Editing a minibinder against an AsnC family transcriptional regulator

The surface covered by the binder consisted of an exposed β-strand and a neighboring helix on an AsnC family transcriptional regulator. The 88-residue binder paired its second strand with the target strand and rested its second helix against the target helix. Nothing was assayed: all structures and effects on binding were computed predictions.

Target sequence: MIERTVALLSTQKLGLSMTVFVEVKLSGHGRRYLAEFEEAIIGHPEVLECYTMAGGMDFMLKVVAQDIASYERFLRDHLLQLPHVHEAHSNIAMSTVKRTTELPLD

Starting binder: SIVSPKEAVSRIRAAMEEAAKDKGKRTGVANATFTLRRKDLGEYGDQRQPLLNEFIENGGYNLLLQIIHKKLTPDIVRIKIRITMIKQ

Each round made one edit to the baseline, the best binder so far.

The first edit was H69K, in the binder's pairing strand, where the histidine lay against target L75 and shared a backbone hydrogen bond with target A88. Next to the baseline, the variant was predicted to bind far worse and was dropped. It could no longer be placed reliably on the target. A flexible, charged lysine was probably a poor substitute for a compact ring beside leucine.

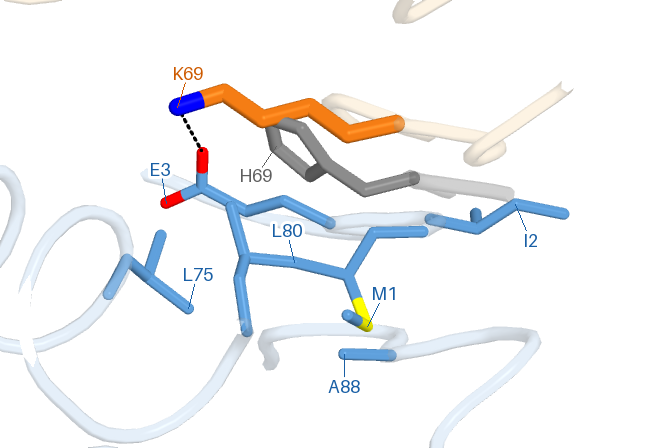
H69K, with the old side chain in gray, the new one in orange and target residues, including L75, L80 and A88, in blue. In every panel, a dashed line is a polar contact in that particular model; the text follows the consensus of the predictions, so the two can differ.

L41A shortened a leucine in the binder's second helix that leaned on target R76. Taken alone, it was expected to loosen binding greatly, and leucine stayed. No dependable complex emerged, perhaps because alanine could not reach the nonpolar stem of that arginine.

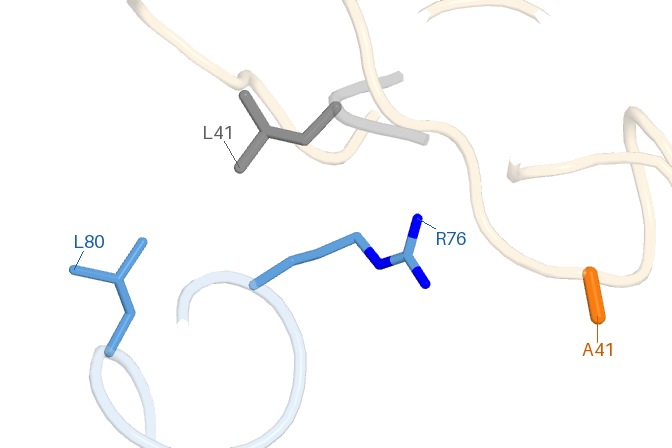
L41A, overlaid on the baseline complex, with target R76 and L80.

N53H, in the same helix, replaced an asparagine with no lasting hold on the target. The computed effect was strongly unfavorable, and the edit was discarded. The binder's placement became uncertain, which the original contacts did not explain.

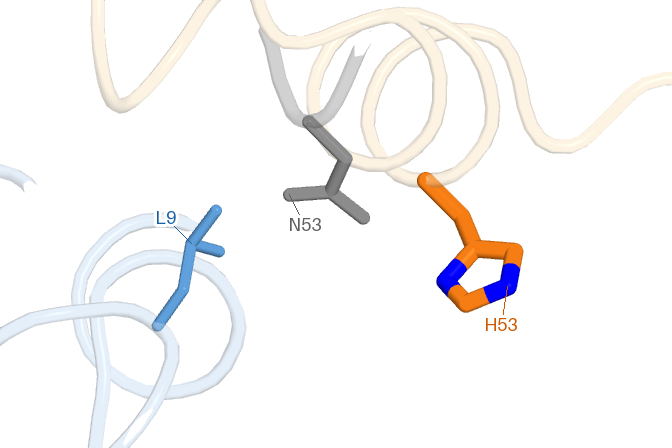
N53H, overlaid on the baseline complex, with target L9.

K71R changed a pairing-strand lysine that touched target L80 and hydrogen-bonded to the backbones of target L80, V85 and H86. Compared with the baseline, the variant was predicted to bind far worse, so lysine remained. No convincing arrangement was found. Arginine preserved the charge, but its broad, flat tip may not have fitted where lysine's small amino group met the target backbone.

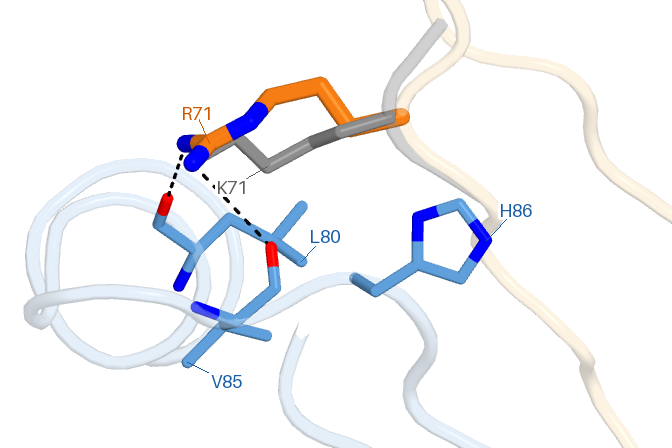
K71R with target L80, V85 and H86.

I68L altered a binder strand residue that rested on target H89. On its own, it was expected to weaken binding sharply and was set aside. The complex became poorly defined. Isoleucine branches next to the backbone, a shape that favors strands, so moving the branch outward may have disturbed both strand and packing.

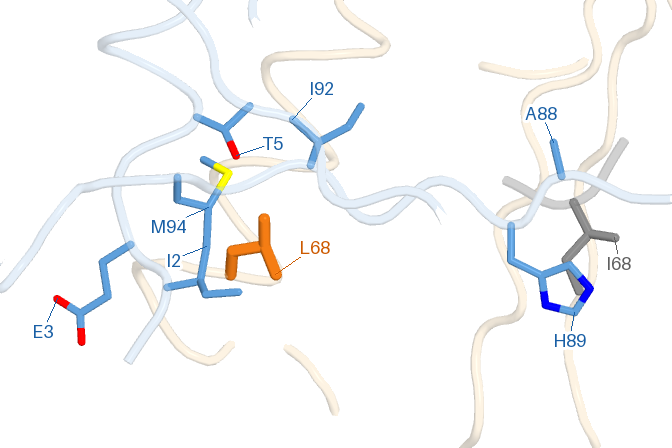
I68L, overlaid on the baseline complex, with target residues including A88 and H89.

N62D put a negative charge early in the pairing strand, at a position without consistent target contact. The prediction was strongly unfavorable, and asparagine was kept. The variant had no trustworthy placement, and no direct contact accounted for the loss.

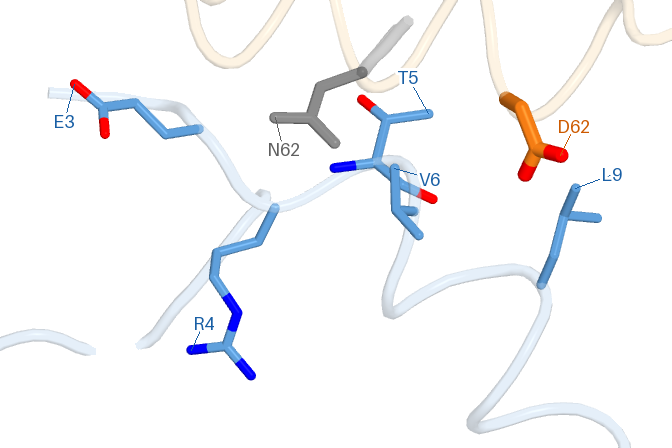
N62D, overlaid on the baseline complex, with target residues including E3, R4 and T5.

G45H added a ring to the binder's second helix, where glycine had only grazed target E72. Beside the baseline, the variant was modelled as a far weaker binder and was dropped. Its position on the target was unresolved, possibly because the two helices left too little room for histidine.

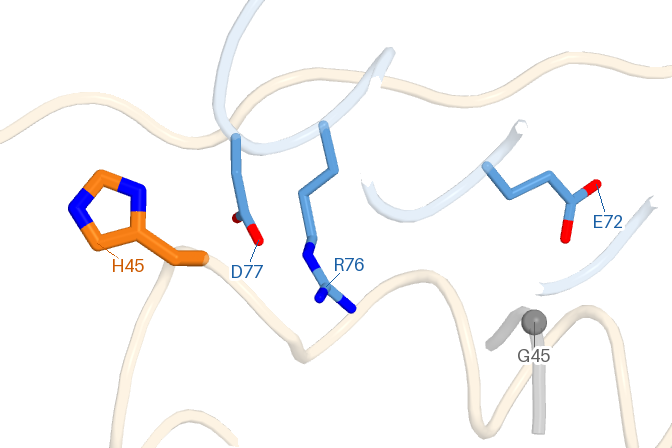
G45H, overlaid on the baseline complex, with target E72, R76 and D77.

N53V returned to the helix asparagine that lacked a regular target partner. By itself, it was expected to bind much less tightly, leaving the starting design as the baseline. Again no reliable complex formed. Since both histidine and valine fared badly, asparagine may have supported the binder's own shape.

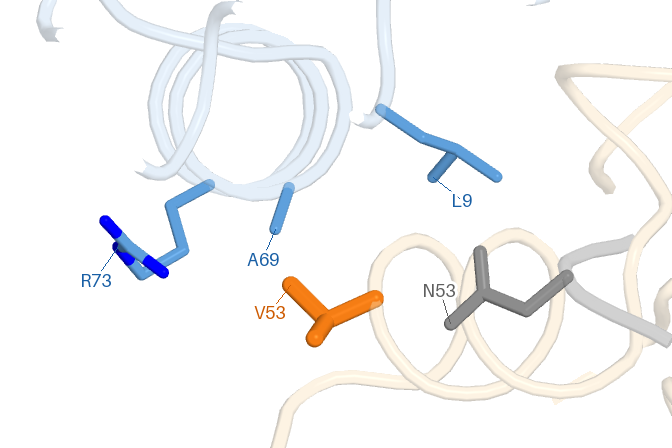
N53V, overlaid on the baseline complex, with target L9, A69 and R73.

K70T replaced a pairing-strand lysine that lay across target H86 and E87. The predicted effect was strongly favorable, and the variant became the baseline. Threonine touched only target E87, while binder R48 now packed against target E72, its salt-bridge partner. Threonine's preference for strands may have steadied the pairing, outweighing the loss of a positive charge near glutamate.

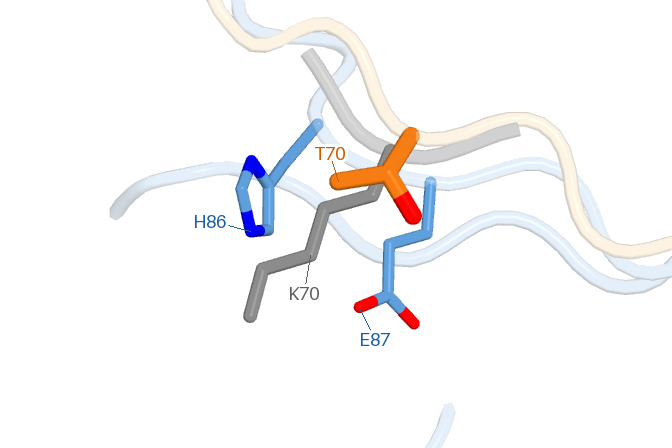
K70T with target H86 and E87.

T84I changed a threonine in the binder's third strand that had no stable contact with the target. Next to the new baseline, the variant was predicted to bind worse and was not kept. Isoleucine found no partner either, and binder R48 lost its packing on target E72. Any effect was presumably indirect.

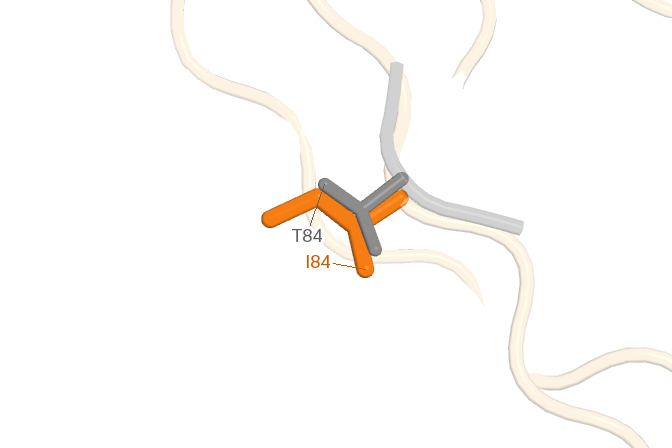
T84I, with no target residue near enough to be drawn.

Q66N shortened a pairing-strand glutamine that brushed target S90 and N91. Taken alone, it was expected to tighten binding, and it joined K70T in the baseline. The asparagine hydrogen-bonded to target N91, and binder L64 gained contact with target A93. The shorter chain probably held its amide at a better distance for bonding across the strands.

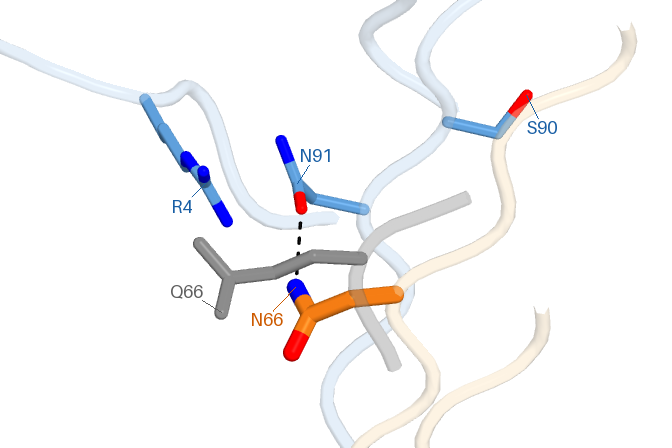
Q66N with target R4, S90 and N91.

R48L removed the second-helix arginine that packed against target E72 and formed a salt bridge with it. The computed effect was favorable, and the edit was carried forward. Leucine itself only skimmed target I68, but binder Q49 now pressed against target D67 and I68 and hydrogen-bonded to the latter's backbone. Exposed salt bridges often contribute little because water competes for both charges, and giving this one up may have let the helix settle more closely.

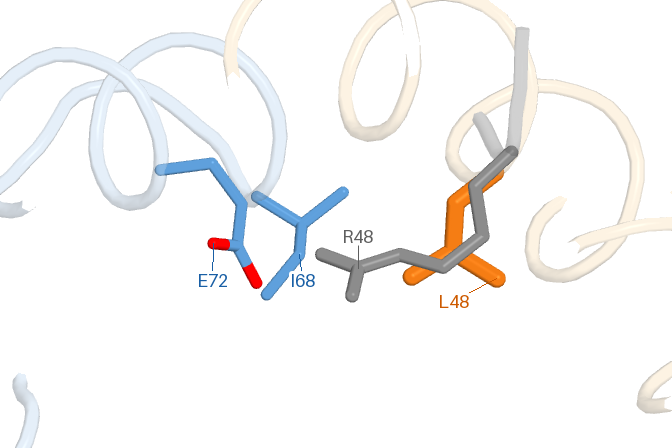
R48L with target I68 and E72.

K39E reversed the charge of a second-helix lysine in glancing contact with target R76. Against the baseline, the variant was predicted to bind about equally well and was not adopted. Glutamate remained just as peripheral, which may explain why the opposite charge brought no benefit. Elsewhere, binder L65 gained contact with target I92, and contacts around target M94 were reshuffled.

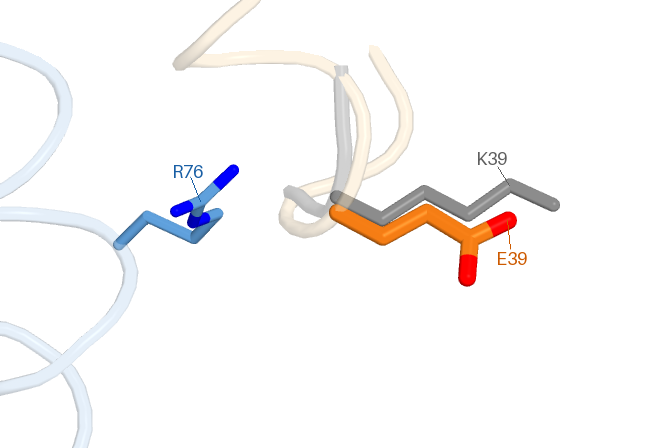
K39E with target R76.

L41I revisited the helix leucine, which by then touched target E72 and R76. On its own, the variant was expected to bind about as tightly as the baseline, so leucine stayed. Isoleucine kept both partners, and binder H69 gained contact with target L80. Together with L41A, this suggested that nonpolar bulk mattered more here than exact branching.

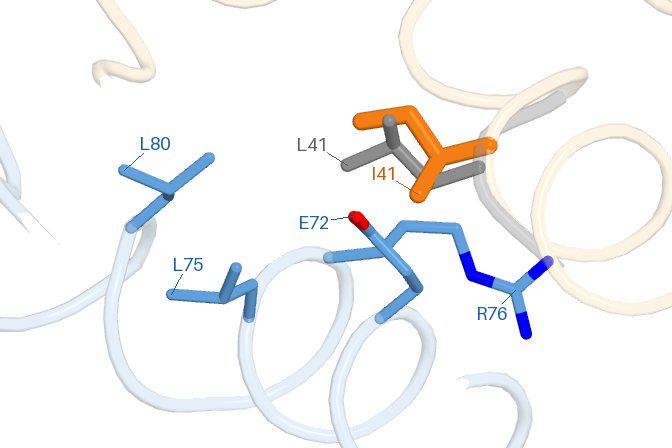
L41I with target E72, L75, R76 and L80.

R38L replaced a second-helix arginine that lay along target R76 and hydrogen-bonded to its backbone. The predicted effect was roughly neutral, and the baseline stood. Leucine kept the packing without the bond. Binder K71 gained packing on target L80 but lost its bond to target V85, and binder V77 slipped off target L80. Arginine's nonpolar stem may have mattered more than its tip.

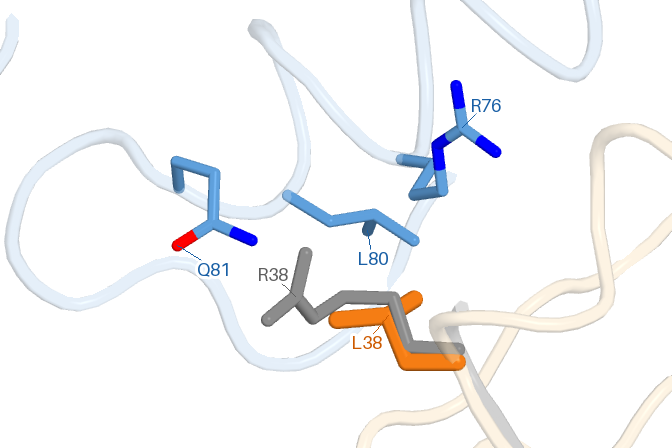
R38L with target R76, L80 and Q81.

I56V trimmed a second-helix isoleucine that rested on target M94 and S95. Next to the baseline, the variant was modelled as binding about equally well and was not retained. Valine had no persistent target contact, implying that this packing contributed little.

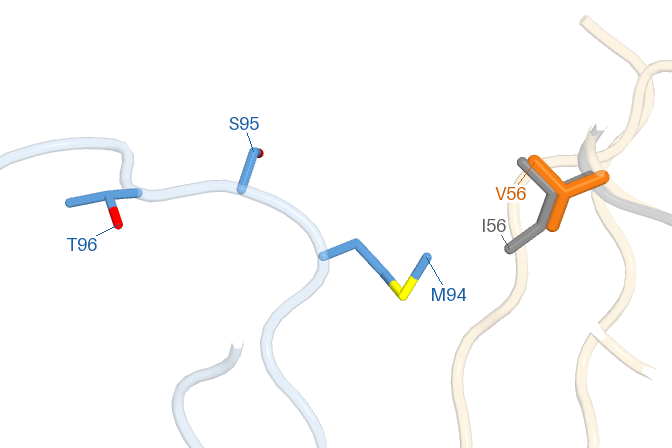
I56V with target M94, S95 and T96.

L63V changed a pairing-strand leucine whose backbone hydrogen-bonded to that of target M94. Taken alone, it was expected to leave binding about the same, and leucine remained. Valine lost that bond, while binder L65 gained packing on target I92. This end of the pairing seemed able to trade one contact for another.

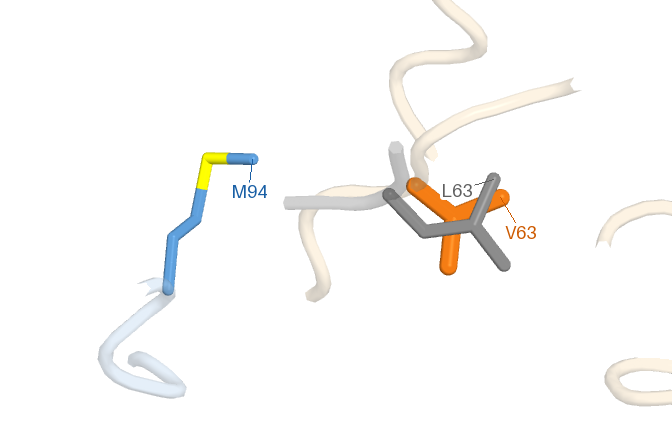
L63V with target M94.

The best design overall carried Q66N/K70T/R48L and was predicted to bind far better than the starting binder.

Final binder: SIVSPKEAVSRIRAAMEEAAKDKGKRTGVANATFTLRRKDLGEYGDQLQPLLNEFIENGGYNLLLNIIHTKLTPDIVRIKIRITMIKQ

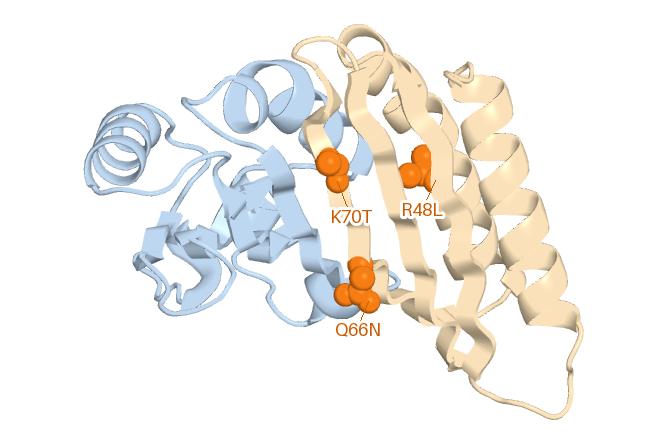
The final complex, with the target in pale blue, the binder in pale orange and the side chains changed by Q66N/K70T/R48L as orange spheres.

For this target, the predictions favored a binder strand whose L65, I67, H69 and K71 paired with the backbones of target I92, S90, A88 and H86. Along that strand, they preferred a short amide at 66 to bond with target N91, isoleucine at 68 against target H89, histidine at 69 beside target L75, threonine at 70 against target E87, and lysine at 71 to reach the target backbone at L80 and V85. In the binder's helix, they favored a bulky nonpolar residue at 41 against target R76, glycine over histidine at 45, and leucine over arginine at 48, with Q49 engaging the target around D67 and I68.

Binder positions 38, 39, 56 and 63 tolerated the edits tried without predicted gain. The predictions argued against shrinking binder L41, putting lysine at 69, or making even the conservative swaps I68L and K71R. They also disfavored the edits at binder N53, N62 and T84, so a residue without a steady target contact was not necessarily free to change.